Student: A methionine juts from a loop at this site on the glucose-specific IIa component of the PTS system.

The target sequence is: MFKMFKKKSIKSPISGKVIELSKIQDGVFSQKIMGEGVAIDSTGDIVYAPINGKIVVVAETKHAFVIELENGMELLIHVGLDTVNLKGEGFEALVSMGEQVKEGTPMLKINRPLIELKGISLITPVTITNHSEYNMNTCNVGNSVEGGKDTVIEFK

The starting minibinder is: MSEKELDEIRNRAAVAEYKKLMKEMDKLQKQLRKVEAAYAADPGSKALKAEVDDLRYQVTMVRFAMISLFINYIAVKPFYIRYYN

Predicted structure:
Amino acid sequence: MFKMFKKKSIKSPISGKVIELSKIQDGVFSQKIMGEGVAIDSTGDIVYAPINGKIVVVAETKHAFVIELENGMELLIHVGLDTVNLKGEGFEALVSMGEQVKEGTPMLKINRPLIELKGISLITPVTITNHSEYNMNTCNVGNSVEGGKDTVIEFK
Amino acid sequence: MSEKELDEIRNRAAVAEYKKLMKEMDKLQKQLRKVEAAYAADPGSKALKAEVDDLRYQVTMVRFAMISLFINYIAVKPFYIRYYN
Repeated sequence: MFKMFKKKSIKSPISGKVIELSKIQDGVFSQKIMGEGVAIDSTGDIVYAPINGKIVVVAETKHAFVIELENGMELLIHVGLDTVNLKGEGFEALVSMGEQVKEGTPMLKINRPLIELKGISLITPVTITNHSEYNMNTCNVGNSVEGGKDTVIEFK
Repeated sequence: MSEKELDEIRNRAAVAEYKKLMKEMDKLQKQLRKVEAAYAADPGSKALKAEVDDLRYQVTMVRFAMISLFINYIAVKPFYIRYYN
């Protein structure tokens, strides 16, 4: 039987430069404890839904989200490093747990000047927490990407 | 008790619960692997399909609990030292 295999795309949640997950200064994400993916050295102020899915986790302080894709992939978007320490300051959630989102939906507004003044990194890990159950490739490593538009992860 | 001391206590409790959930995850994944193999040998079975679906749901819920503990309560550096030492 002939099949057409179309790769599916996970877009960058935030504008910035794509960097290898192994190169961030963080002992958890860089060692893939929370899965495989990329990090974004972010410049944007809005976090977008990277792909259609359901929001299944929202951090209490709004700095992290998990989207469950239709195929069961679990996409973690962790906005910044150590941003739990902000206790919600500088984050405005635009979505709620349980909500079905479409690719490109705004999910979070970031007060970047406030957070950067506090010396807190807005490097954003983008990982698949159950990656071992799927085949996926990273994209655009080393390149600048636009949030909600440019691909950072492909899967089949 | 200071806020720093309270955060430390919450962190230690969250790490302990995370480790407990890791053990539960291991058990569930062993069960799932066995039932998936049985379903693969009998793909018309509605009972095995339902059992696979139920175990996958449980695995998913435990993973979400682990992620929630991590993102809300576990500071990266203390967790890394405790988890890997």

How do they meet?

Tutor: Every structure and outcome here is a prediction, with no measurement behind it. The binder's second helix lies across hydrophobic target residues, including that methionine, Met34, and reaches the acidic Glu74. Its first and third helices touch nearby loops.

Student: What happens when the binder changes arginine 63 to leucine, phenylalanine 64 to arginine and tyrosine 80 to threonine?

Tutor: It is less likely to bind, by the model. Leu63 loses salt bridges to target Glu74 and Glu133, and Thr80 lets go of target Gly27 and Gln31, although Arg64 pairs with target Glu68 and Glu74. This round cannot separate those effects. The start remains our template, the design that mutations build on.

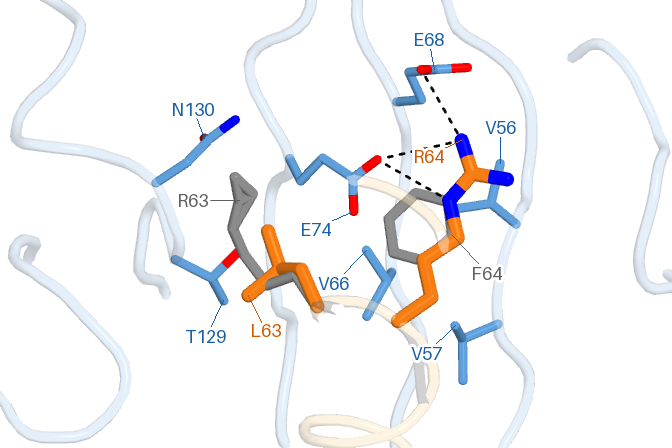
Binder arginine 63 to leucine and phenylalanine 64 to arginine, old side chains gray and new orange, with target residues including Glu68 and Glu74 in blue. Throughout, dashed lines are the polar contacts of just the one model drawn; the text goes by what most predictions agree on, which may be fewer bonds.

Student: And arginine 63 to tyrosine?

Tutor: The model makes binding far less likely. From the second helix, arginine pairs with the target's two glutamates and rests against its Thr129 and Asn130. The tyrosine variant cannot be placed reliably, perhaps because a rigid, neutral ring suits this acidic edge poorly.

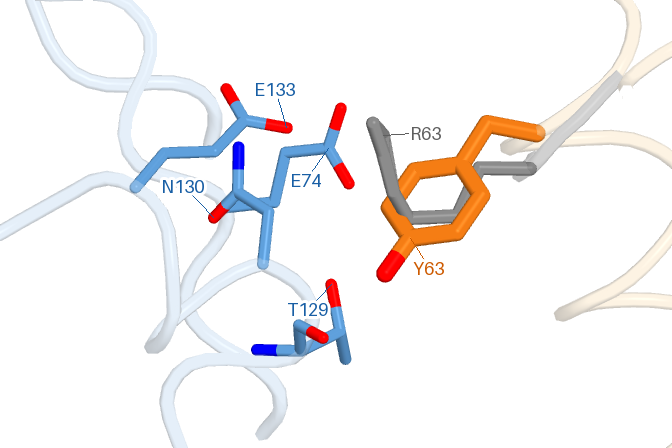
Binder arginine 63 to tyrosine, beside target Glu74, Thr129, Asn130 and Glu133.

Student: What about arginine 63 to serine, isoleucine 67 to alanine and serine 68 to isoleucine?

Tutor: That design is predicted to be far less likely to bind, and has no dependable bound arrangement. It removes a charge, shortens the side chain covering target Val66 and Thr129, and adds bulk near target Val57. Any of these could contribute.

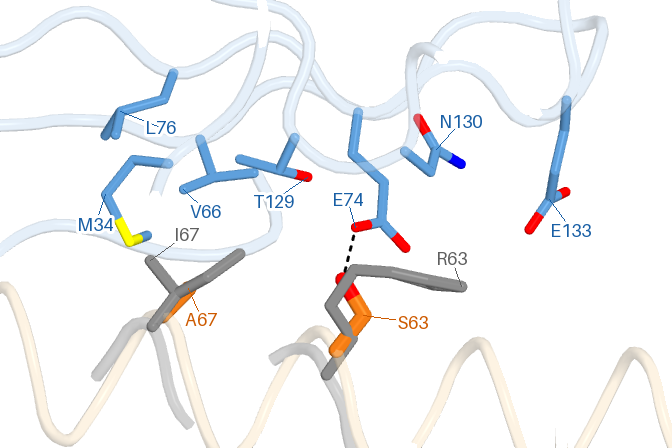
Binder arginine 63 to serine and isoleucine 67 to alanine, near target Val66, Glu74 and Thr129.

Student: How does phenylalanine 64 to alanine fare?

Tutor: Binding becomes much less likely in the model. The ring lies against target Val56, Val57 and Glu74, and with alanine the binder's placement is uncertain. A methyl group is probably too short to cover those strand residues.

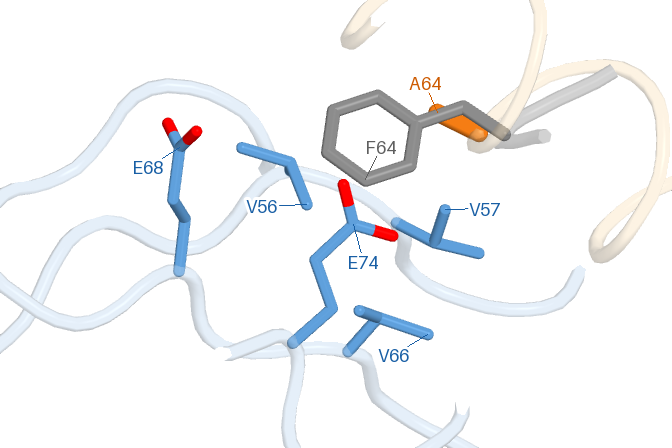
Binder phenylalanine 64 to alanine, facing target Val56, Val57 and Glu74.

Student: And isoleucine 71 to glutamine?

Tutor: By the model, it is far less likely to bind. Isoleucine nestles against target Ala59 and Ala64, with a backbone hydrogen bond to target His63. Glutamine yields no trustworthy complex, plausibly because its amide is poorly satisfied on that small nonpolar patch.

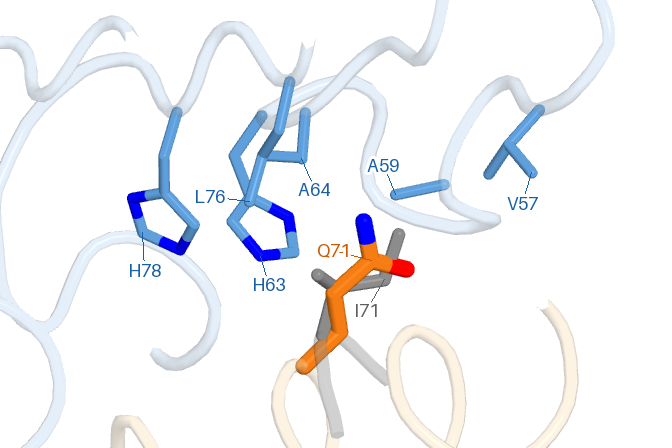
Binder isoleucine 71 to glutamine, near target Ala59, His63 and Ala64.

Student: What does tyrosine 18 to isoleucine do?

Tutor: It leaves the design less likely to bind, as computed. This first-helix tyrosine leans on target Met34, whereas isoleucine only grazes target Ile33. Elsewhere, contacts with the target's Val28 and Val66 disappear, while a hydrogen bond and salt bridge form with its Asp82. Which change matters is unclear.

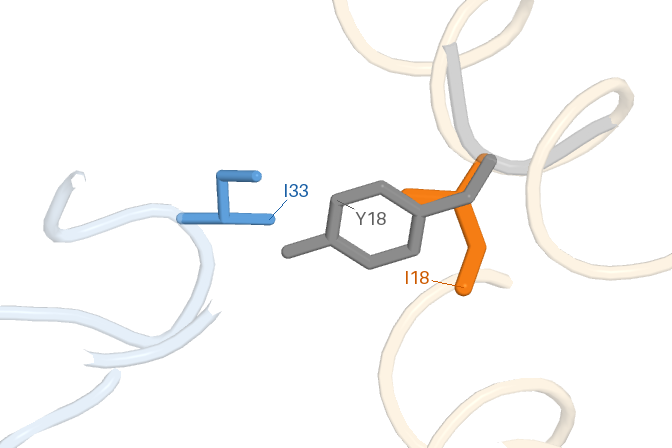
Binder tyrosine 18 to isoleucine near target Ile33, with the old binder laid onto the new pose.

Student: And valine 59 to isoleucine?

Tutor: The predicted chance of binding is about the same. Neither side chain keeps a lasting contact with the target from this part of the second helix. The template stays.

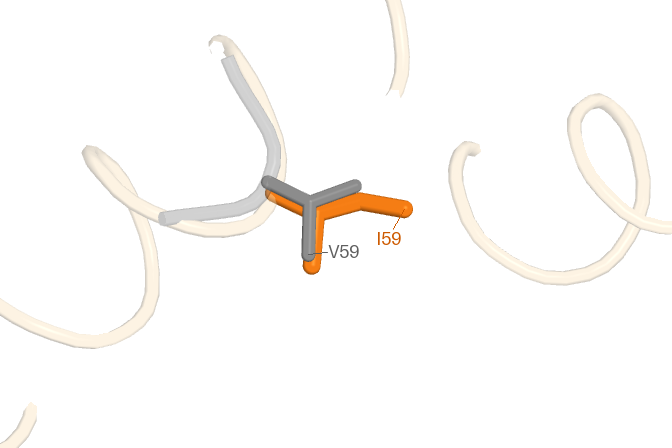
Binder valine 59 to isoleucine, with no target residue close enough to draw.

Student: What follows from arginine 63 to asparagine, isoleucine 67 to valine and phenylalanine 70 to alanine?

Tutor: The model finds this variant far less likely to bind and cannot settle on its position. Gone are the charge facing target Glu74, some bulk against target Val66, and the ring covering target Val28, Phe29 and Met34. No single mutation can take the blame.

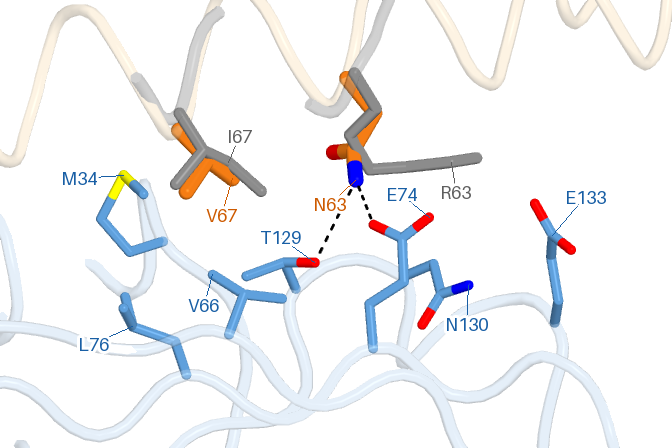
Binder arginine 63 to asparagine and isoleucine 67 to valine, near target Val66, Glu74 and Thr129.

Student: How about phenylalanine 70 to arginine?

Tutor: Computed binding is far less likely. Arginine still reaches target Met34 but leaves its Val28 and Phe29, and binder Arg63, Phe64 and Val76 each lose some packing. A charge probably sits badly in this oily cluster.

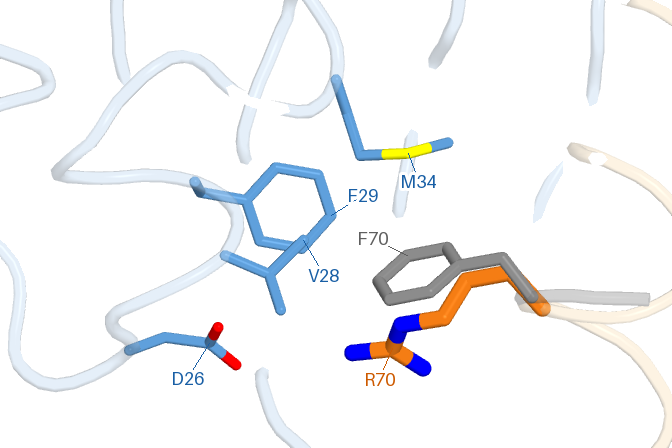
Binder phenylalanine 70 to arginine, among target Asp26, Val28, Phe29 and Met34.

Student: And phenylalanine 64 to arginine by itself?

Tutor: This design is far more likely to bind, by the model, and becomes the template. Arginine keeps the contacts with target Val56 and Val57 and adds salt bridges to target Glu68 and Glu74. Its hydrocarbon stem and charged tip seem to match valines bordered by acids. Binder Arg63 gives up its bridge to target Glu133, among other adjustments. The first round's setback therefore probably comes from the accompanying mutations.

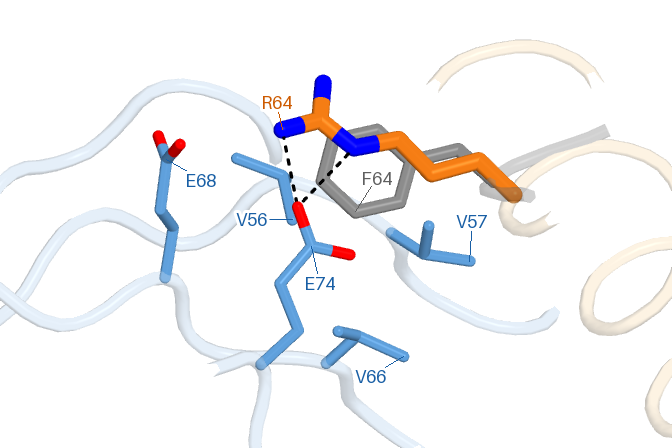
Binder phenylalanine 64 to arginine, facing target Val56, Val57, Glu68 and Glu74.

Student: On that template, what does tyrosine 18 to methionine do?

Tutor: It is about as likely to bind, the model suggests, and is not kept. Position 18 loses target Met34, but the binder shifts and its Tyr80 picks up target Ile33 and Met34, which may compensate.

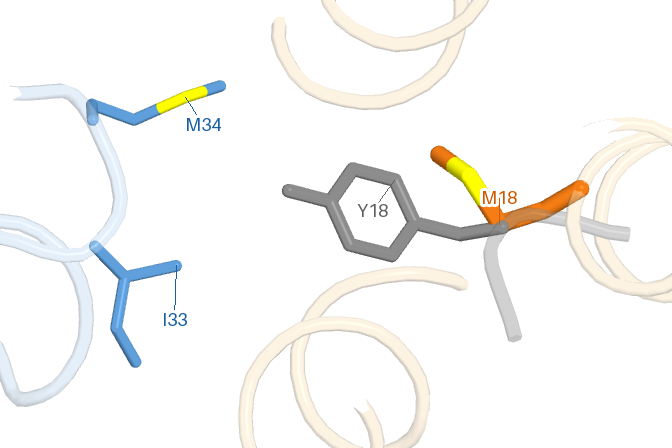
Binder tyrosine 18 to methionine, near target Ile33 and Met34.

Student: What about glutamate 3 to lysine, arginine 63 to methionine and tyrosine 83 to glutamine?

Tutor: Together they make predicted binding less likely. The binder moves, and Met63 keeps target Thr129 but loses target Asn130 and the salt bridge to Glu74. Gln83 drops tyrosine's contact with target Ile33, and position 3 no longer brushes target Lys87. Their separate costs are unknown.

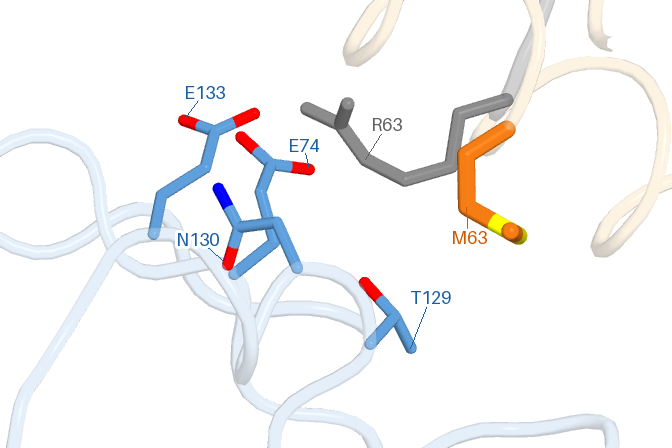
Binder arginine 63 to methionine, beside target Glu74, Thr129 and Asn130.

Student: And phenylalanine 70 to tyrosine?

Tutor: The modelled likelihood of binding hardly moves, so the template stands. Although the binder shifts, tyrosine covers the same target Val28, Phe29 and Met34. The shared ring apparently does the work, with the hydroxyl tolerated.

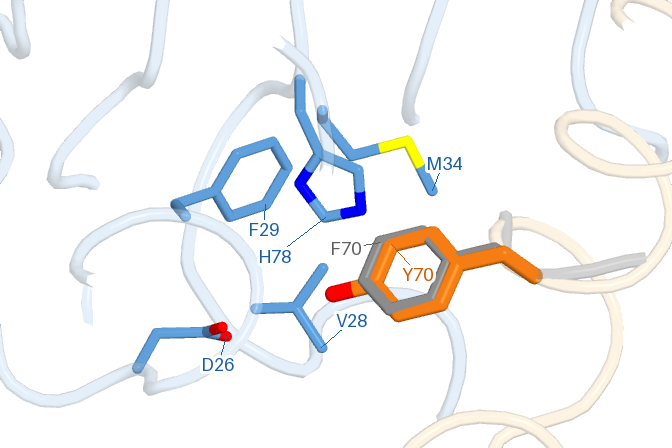
Binder phenylalanine 70 to tyrosine, among target Val28, Phe29 and Met34.

Student: How does isoleucine 71 to valine fare?

Tutor: Binding is roughly as likely as before, by the model, and isoleucine stays. Valine, also branched and nonpolar, preserves the contacts with target Ala59, Ala64 and His63. Binder Arg63 loses its salt bridge to target Glu74, so that pairing seems dispensable here, where Arg64 also engages the glutamate.

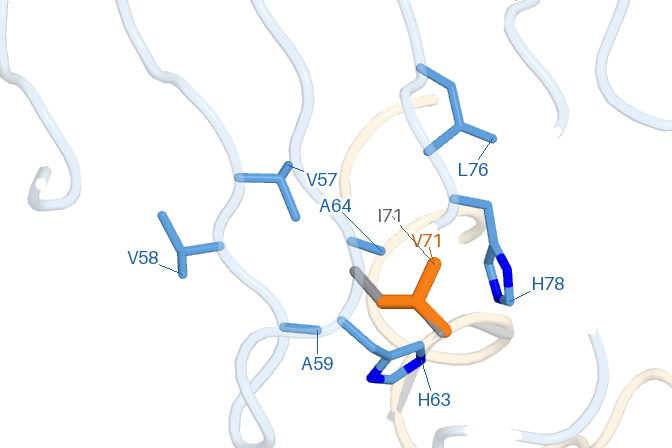
Binder isoleucine 71 to valine, near target Ala59, His63 and Ala64.

Student: And phenylalanine 70 to leucine, isoleucine 74 to proline and tyrosine 80 to leucine?

Tutor: The model rates this design far more likely to bind, making it the template. Leu70 holds target Val28 and Met34 but releases Phe29. Pro74 rests on target Val84, which isoleucine only skims, and proline often suits the start of a helix, here the third. Leu80 trades target Gly27 and a hydrogen bond to target Gln31 for target Val28.

The binder also repositions, bringing its Lys77 against target Val28 and into a salt bridge with target Asp26, while its Tyr18, Val76 and Phe79 lose contacts. A better fit around target Val28 may explain the gain, but none of these mutations is tested alone.

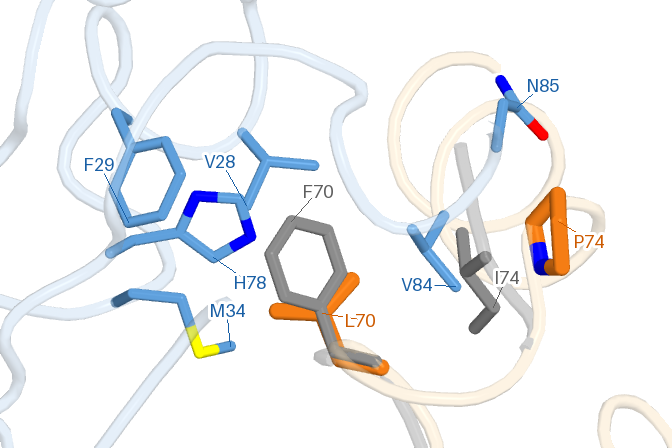
Binder phenylalanine 70 to leucine and isoleucine 74 to proline, near target Val28, Met34 and Val84.

Student: Which design comes out best overall?

Tutor: That one, carrying Arg64, Leu70, Pro74 and Leu80. It is predicted to be far more likely to bind than the start, with a confidently modelled interface.

Its sequence is: MSEKELDEIRNRAAVAEYKKLMKEMDKLQKQLRKVEAAYAADPGSKALKAEVDDLRYQVTMVRRAMISLLINYPAVKPFLIRYYN

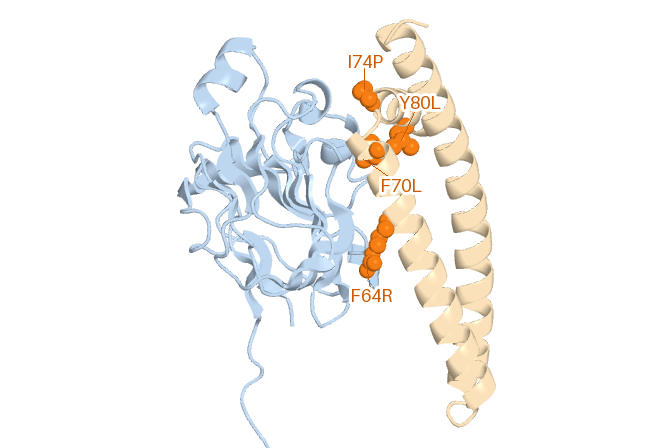
The whole final complex, target pale blue and binder pale orange, with side chains that differ from the start as orange spheres.

Student: So what does this target want from a binder?

Tutor: The predictions favor arginines at binder positions 63 and 64, facing the acidic edge around target Glu74, with 64 the clearest single gain. Further along the helix they favor hydrophobic side chains: an aromatic ring at 70, or leucine in the final combination, and isoleucine or valine at 71. Binder Ile67 packs between these regions, though it is never changed alone. Pro74 and Leu80, covering target Val84 and Val28, are supported only together with Leu70.

They disfavor replacing Arg63, shrinking 64 to alanine, putting arginine at 70 or glutamine at 71, and, on the starting design, isoleucine at 18. In these models, positive charge belongs beside the target's acids, and nonpolar bulk on its hydrophobic patches.